# Editing a minibinder against TusD

The target is bacterial TusD, the D subunit of a tRNA 2-thiouridine synthesizing protein.

Target sequence: MMSKFIIQVNGPAYGSSASVNALRFTQASLRSGHDVVCVFFYQDGVYNSTDFNLPASDEYDVVMGWKQLAALHQVSLVNCVSAALRRGIVSQQEALENGLSHWNVQSSFIMGGLGELVTGIESADRLICF

Starting binder sequence: GLSAEEQVEQQVRIQREINEELEKGKSLEEIAEEYEKKYPDYDVITVEDEGNGLKAAAAVPKNLN

Backbone model:
Amino acid sequence: MMSKFIIQVNGPAYGSSASVNALRFTQASLRSGHDVVCVFFYQDGVYNSTDFNLPASDEYDVVMGWKQLAALHQVSLVNCVSAALRRGIVSQQEALENGLSHWNVQSSFIMGGLGELVTGIESADRLICF
Amino acid sequence: GLSAEEQVEQQVRIQREINEELEKGKSLEEIAEEYEKKYPDYDVITVEDEGNGLKAAAAVPKNLN
């Protein structure tokens, strides 16, 4: 039976296993024929969205994993905008609107609000949190 | 009951336990059986891509209300 999931990631790219575990579940789900509405990065999860994650050479590049998953399956990677901005994770749009000339959110990730999470939960069969 | 924030925190804690058991090599069946008993308010969803040996499991509340 096919299910529709929304995936919420609450942990950073590194320093915990939350993101790699979420990526593993999402990959397995998509390859098994399930749908994923989006992957929503909340709280410390917003740290997954920047190119400034520079892992050690023996660490799995989880950020590249998310980017590849999004491209292959056309799944949206959505940062909670308020969680991101509070943590210094800033898209080009938010940077320019605030008079800044630098940003660190890479183009595979988009900014969204908690309203997008609520909408996704309403359309999904299950919310999976990491 | 638990607030929405507390429910998410509980789900994340249970999820961490499940992933630790996967890393120890427990089967998806063992994890589902164990965690259905340990946390009766949760369903355990298992997924596996047989072609790559990729397997995962997640605990979700039976009711999202």
């Amino acid at each position: 039976m096919m299910s529709k999931f929304i995936i919420q990631v609450n942990g950073p790219a590194y320093g915990s296993s939350a993101s790699v575990n979420a990526l593993r579940f999402t990959q397995a789900s998509l390859r098994s024929g399930h749908d994923v509405v989006c992957v929503f990065f909340y709280q410390d999860g917003v740290y997954n969205s920047t190119d400034f994650n520079l892992p050690a050479s023996d660490e799995y590049d989880v950020v590249m994993g998310w980017k590849q998953l999004a491209a292959l399956h056309q799944v949206s990677l959505v940062n909670c905008v308020s969680a991101a901005l509070r943590r210094g994770i800033v898209s080009q749009q938010e940077a320019l609107e605030n008079g800044l000339s630098h940003w660190n959110v890479q183009s595979s990730f988009i900014m969204g609000g908690l309203g997008e999470l609520v909408t996704g939960i309403e359309s999904a069969d299950r919310l999976i949190c990491f | 009951g638990l607030s929405a924030e507390e429910q998410v925190e509980q789900q994340v804690r249970i999820q961490r336990e499940i992933n630790e058991e996967l890393e120890k090599g427990k089967s998806l069946e063992e994890i589902a059986e164990e965690y259905e008993k340990k946390y009766p308010d949760y369903d355990v969803i298992t997924v596996e891509d047989e072609g790559n040996g990729l397997k995962a499991a997640a605990a979700v509340p039976k009711n999202l209300n």

None of these binders has been made or assayed; their structures and binding effects are all computed.

1. The first mutant changes binder Gln11 to Asp. In the first helix, Gln11 hydrogen-bonds to the backbone of target Leu127 and rests against Cys129. Does predicted binding get worse or better? Result: Much better, and this becomes the running best. The shorter, acidic Asp11 gives up the hydrogen bond and only grazes Cys129, so the contacts do not explain the gain.

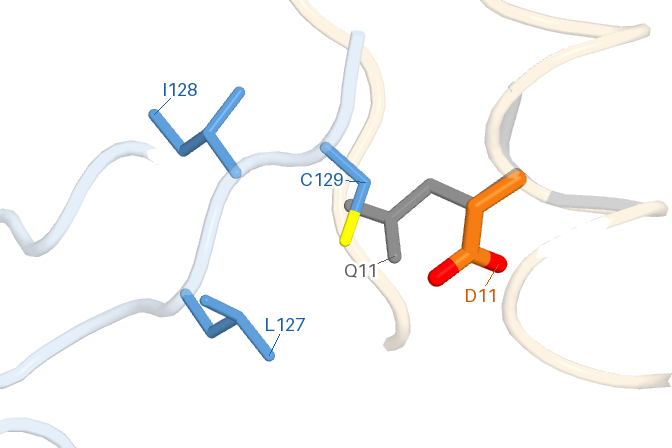
Gln11 to Asp beside target Leu127, Ile128 and Cys129, with the old side chain gray, the new one orange and target residues blue. In every panel, a dashed line is a polar contact in that particular model; the description keeps to bonds found in a majority of the models.

2. Binder Leu64, in a loop, has no consistent contact with the target here. What verdict would you give Leu64 to Ala? Result: Neutral; predicted binding is about flat, and Leu64 stays. Alanine finds no steady partner either, which suggests that this side chain contributes little.

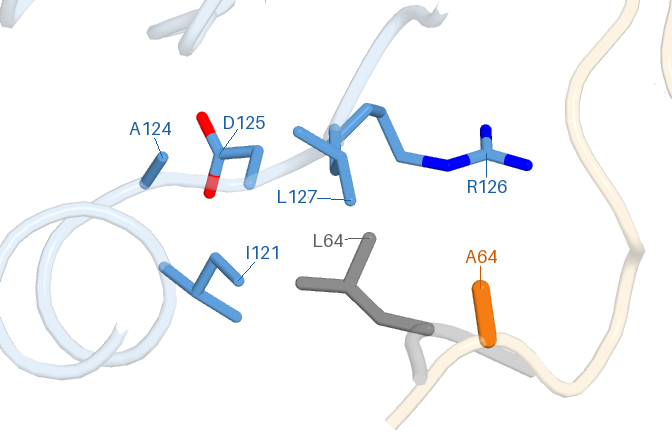
Leu64 to Ala, with target Ile121, Arg126 and Leu127.

3. Binder Val60, on the second strand, lies against target Arg126. Will the target be bound less tightly after Val60 to Ala? Result: No, more tightly in the prediction, and the edit joins Asp11 in the running best. Ala60 keeps the contact, and both it and binder Pro61 gain backbone hydrogen bonds to Arg126. Binder Asp43 now also presses against that arginine, while Val8 loses its packing on target Cys129. The smaller side chain probably lets the strand approach closely enough for its backbone to bond.

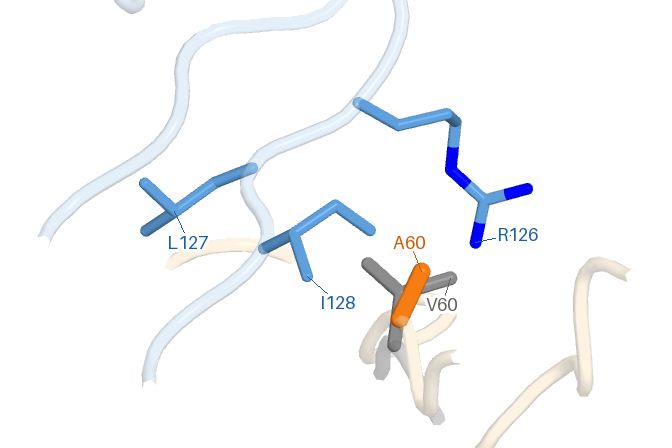
Val60 to Ala, with target Arg126, Leu127 and Ile128.

4. Binder Val12, in the first helix, nestles against target Cys129 and Phe130. How would you rate Val12 to Trp? Result: Very harmful to predicted binding, so Val12 stays. Tryptophan keeps Phe130 and reaches target Asn10, Gly11 and Ala18, but leaves Cys129, and binder Ala60 loses its backbone bond to Arg126. The large ring may shift the binder out of its fit, despite touching more of the target.

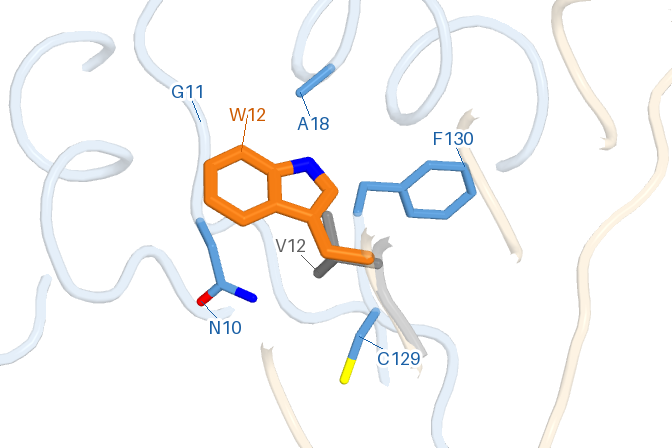
Val12 to Trp, with target Asn10, Gly11, Ala18, Cys129 and Phe130.

5. Binder Asp43, on the first strand, lies against target Arg126 and forms a salt bridge with it. Is binding expected to get worse or better with Asp43 to Gln? Result: Worse, and the mutant is set aside. Neutral Gln43 hydrogen-bonds to Arg126, but the backbone bonds from binder Ala60 and Pro61 disappear. A single side-chain bond apparently cannot make up for losing these along with the salt bridge.

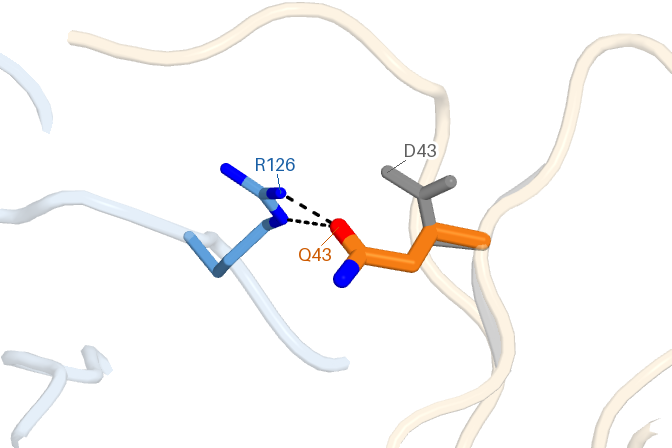
Asp43 to Gln, with target Arg126.

6. Binder Glu48, on the first strand, makes a backbone hydrogen bond to target Ser32. What is your verdict on Glu48 to Lys? Result: Neutral; computed binding hardly moves, and Glu48 remains. Lysine makes the same bond. Because the main chain supplies it, reversing the side chain's charge seems to matter little.

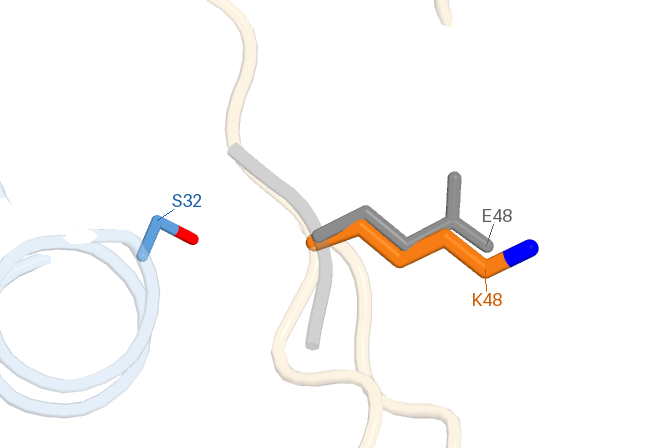
Glu48 to Lys, with target Ser32.

7. Binder Lys62, in a loop, just brushes target Arg126. Will the target be held less tightly after Lys62 to Leu? Result: Yes, less tightly in the model, so Lys62 is retained. Leucine has no lasting target contact. Binder Asp43 stops packing against Arg126, Ala60 loses its backbone bond there, and Val47 slips off target Ser29. The effect looks indirect, perhaps through a change in how the loop positions the neighbouring strand.

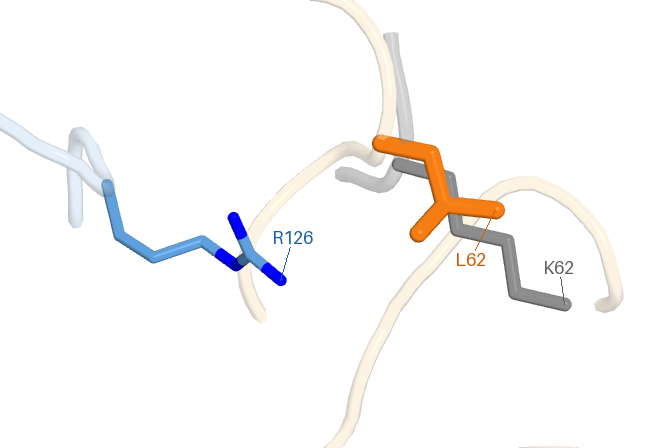
Lys62 to Leu, with target Arg126.

8. Binder Ile45, on the first strand, sits against target Phe5, Phe25 and Arg126. How does Ile45 to Ser rate as a modification? Result: Severely harmful in the prediction, and Ile45 stays. The mutant cannot be placed on the target with confidence, so its contacts are unknown. Small, polar serine probably leaves a gap where isoleucine covers the aromatic rings.

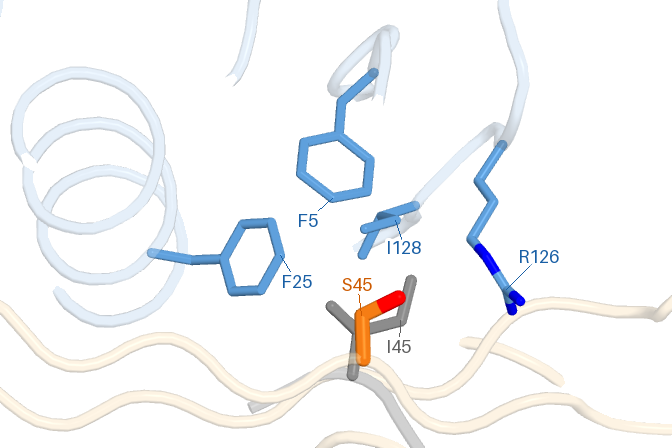
Ile45 to Ser, with target Phe5, Phe25, Arg126 and Ile128.

9. Binder Lys55, on the second strand, makes only glancing contact with target Arg24. Does Lys55 to Tyr make predicted binding worse or better? Result: Most likely neither, and the running best stands. Tyrosine touches Arg24 just as lightly, suggesting that this position lies outside the main binding surface.

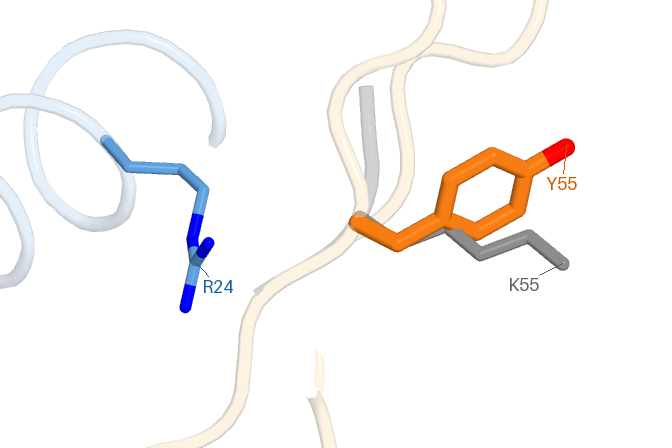
Lys55 to Tyr, with target Arg24.

10. Binder Val8, in the first helix, now only skims target Gln8 and Asn10. What verdict does Val8 to Asn deserve? Result: Neutral; modelled binding is roughly level, and Val8 is kept. The new amide hydrogen-bonds to both target residues. Those bonds may only repay the cost of taking polar groups away from water.

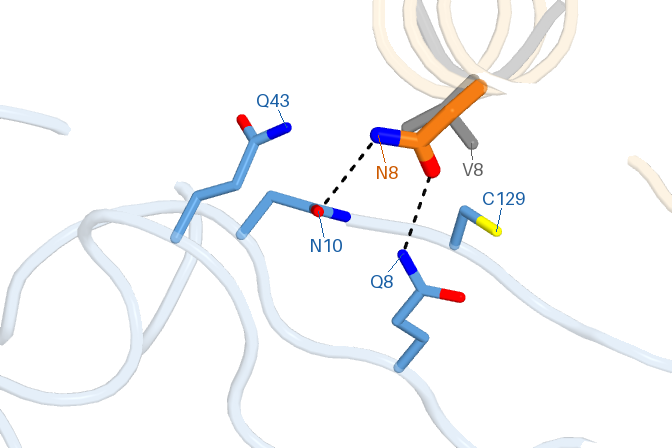
Val8 to Asn, with target Gln8, Asn10, Gln43 and Cys129.

11. The next edit is binder Asp43 to Tyr, replacing the side chain that packs and forms a salt bridge with target Arg126. Will the target be bound less tightly? Result: Yes, weaker binding is predicted, and Asp43 stays. Tyrosine lies against Arg126 without the charge pairing, and binder Ala60 and Pro61 again lose their backbone bonds. As with glutamine, the new contact seems too little compensation.

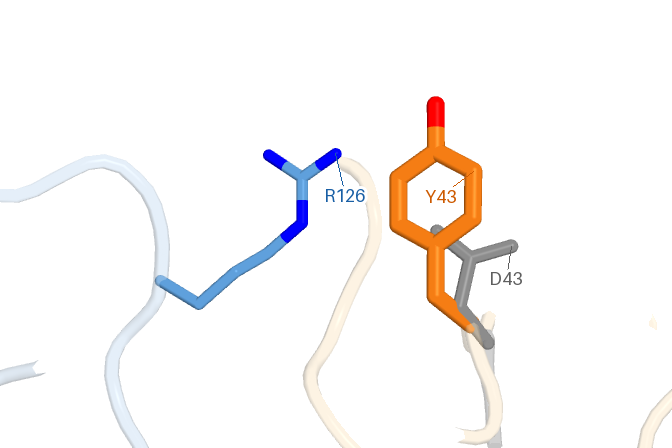
Asp43 to Tyr, with target Arg126.

12. Binder Ala60 touches target Arg126 and hydrogen-bonds to it through the backbone. How would you rate Ala60 to Phe? Result: Strongly harmful to computed binding, so alanine remains. The ring contacts target Arg126 and Ile128, but the backbone bond goes. Binder Asp43 loses its salt bridge, and neither it nor Ile45 still packs against Arg126. With alanine ahead of both valine and phenylalanine, space here appears tight.

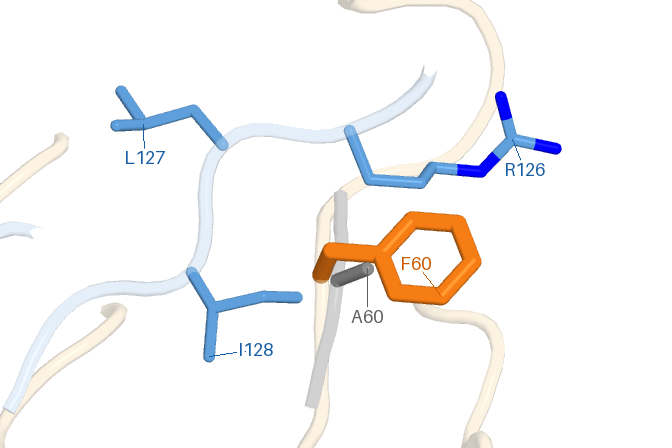
Ala60 to Phe, with target Arg126, Leu127 and Ile128.

13. Binder Asp43, the salt-bridge partner that lies against target Arg126, is now changed to Ile. Is predicted binding worse or better? Result: Most likely neither, and the running best is unchanged. Isoleucine packs against Arg126, while the salt bridge and the Ala60 backbone bond are lost. However, binder Pro61 keeps its bond, Lys62 gains a backbone bond to Arg126, and Val8 returns to target Cys129. The salt bridge thus seems replaceable when backbone bonding survives, perhaps helped by isoleucine's preference for strands.

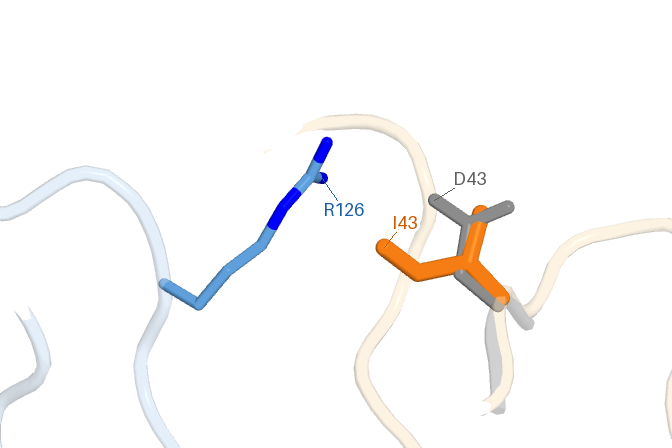
Asp43 to Ile, with target Arg126.

14. Binder Ala58, on the second strand, fits against target Phe25 and Ile128. What verdict would you give Ala58 to Phe? Result: Highly unfavourable; predicted binding falls sharply, and Ala58 stays. No reliable bound arrangement emerges for the mutant. Although the site is hydrophobic, it probably has room for a methyl group but not a ring.

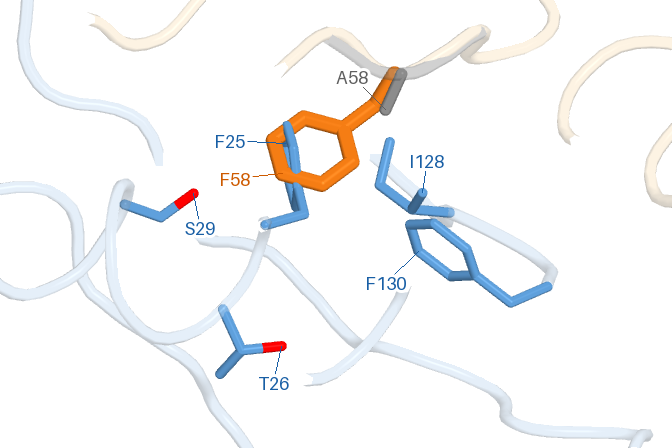
Ala58 to Phe, overlaid on the running best's pose, with target Phe25, Thr26, Ser29, Ile128 and Phe130.

15. Binder Lys55 lightly touches target Arg24. Will the target be held less tightly after Lys55 to Arg? Result: No, about equally tightly in the prediction, and lysine is kept. Arginine makes no consistent target contact. Together with the tyrosine mutant, this points to a tolerant position.

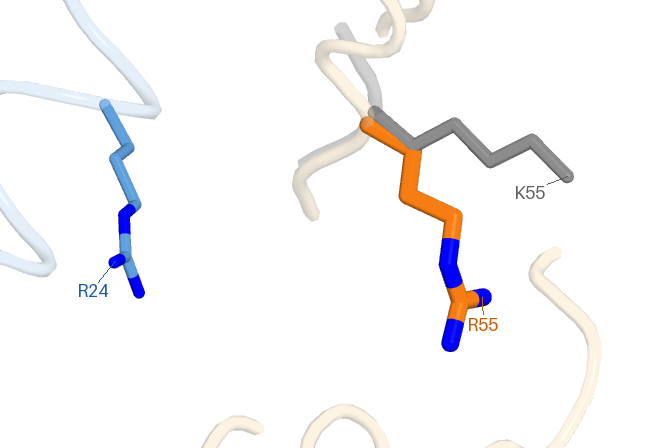
Lys55 to Arg, with target Arg24.

16. Binder Gln15, in the first helix, leans on target Phe130. How does Gln15 to Tyr rate? Result: Very harmful to modelled binding, so Gln15 remains. Tyrosine keeps Phe130 and adds target Asn21, and binder Val8 regains Cys129, but Ala60 no longer packs against Arg126. The rigid ring may nudge the binder out of position, though these contacts do not fully explain so large a drop.

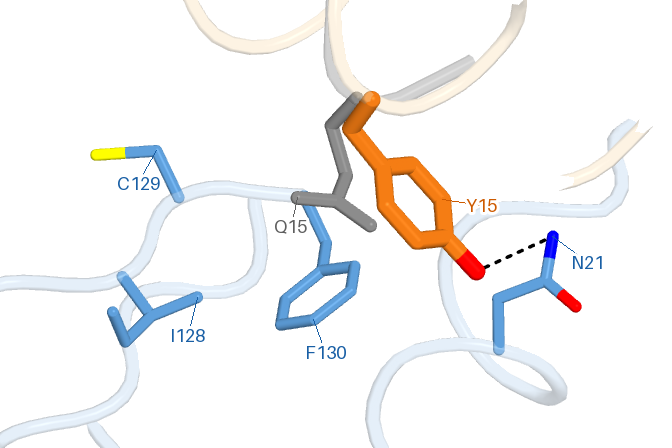
Gln15 to Tyr, with target Asn21, Ile128, Cys129 and Phe130.

The overall best is the mutant from trial 3, carrying Gln11 to Asp and Val60 to Ala. It has a confidently modelled interface and is predicted to bind far better than the start.

Final binder sequence: GLSAEEQVEQDVRIQREINEELEKGKSLEEIAEEYEKKYPDYDVITVEDEGNGLKAAAAAPKNLN

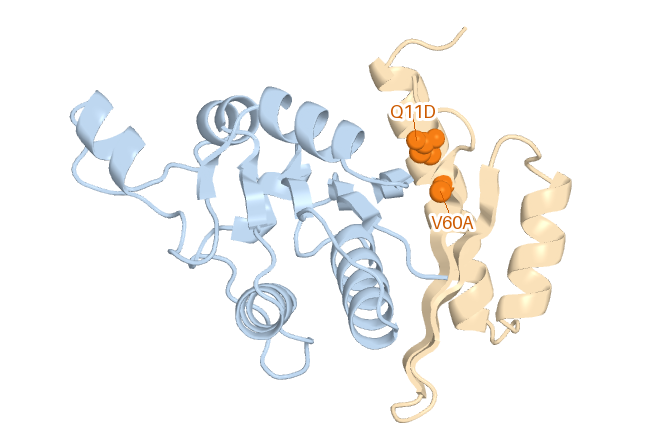
The final complex, with the target pale blue, the binder pale orange and the side chains that differ from the start as orange spheres.

The predictions favor a close hydrophobic fit over target Phe5, Phe25 and Ile128, with a substantial nonpolar side chain such as isoleucine at binder position 45 and a small one at 58. Binder Val47, Leu54 and Ala56 extend this surface along the target helix, and Asp49 forms a salt bridge with target Arg31, though none of these was varied.

At target Arg126, they favor backbone hydrogen bonding, supported by alanine at binder position 60 and by aspartate, or about equally isoleucine, at 43. Lysine is preferred to leucine at 62. Against target Cys129 and Phe130, they favor binder Asp11, compact Val12 and flexible Gln15.

Binder positions 8, 48, 55 and 64 tolerate the edits tried, even though Leu64 touches target Ile121 and Leu127 in the final model. The edits to avoid, on these predictions, are aromatic rings at 12, 15, 43, 58 and 60, glutamine at 43, and a small polar residue at 45.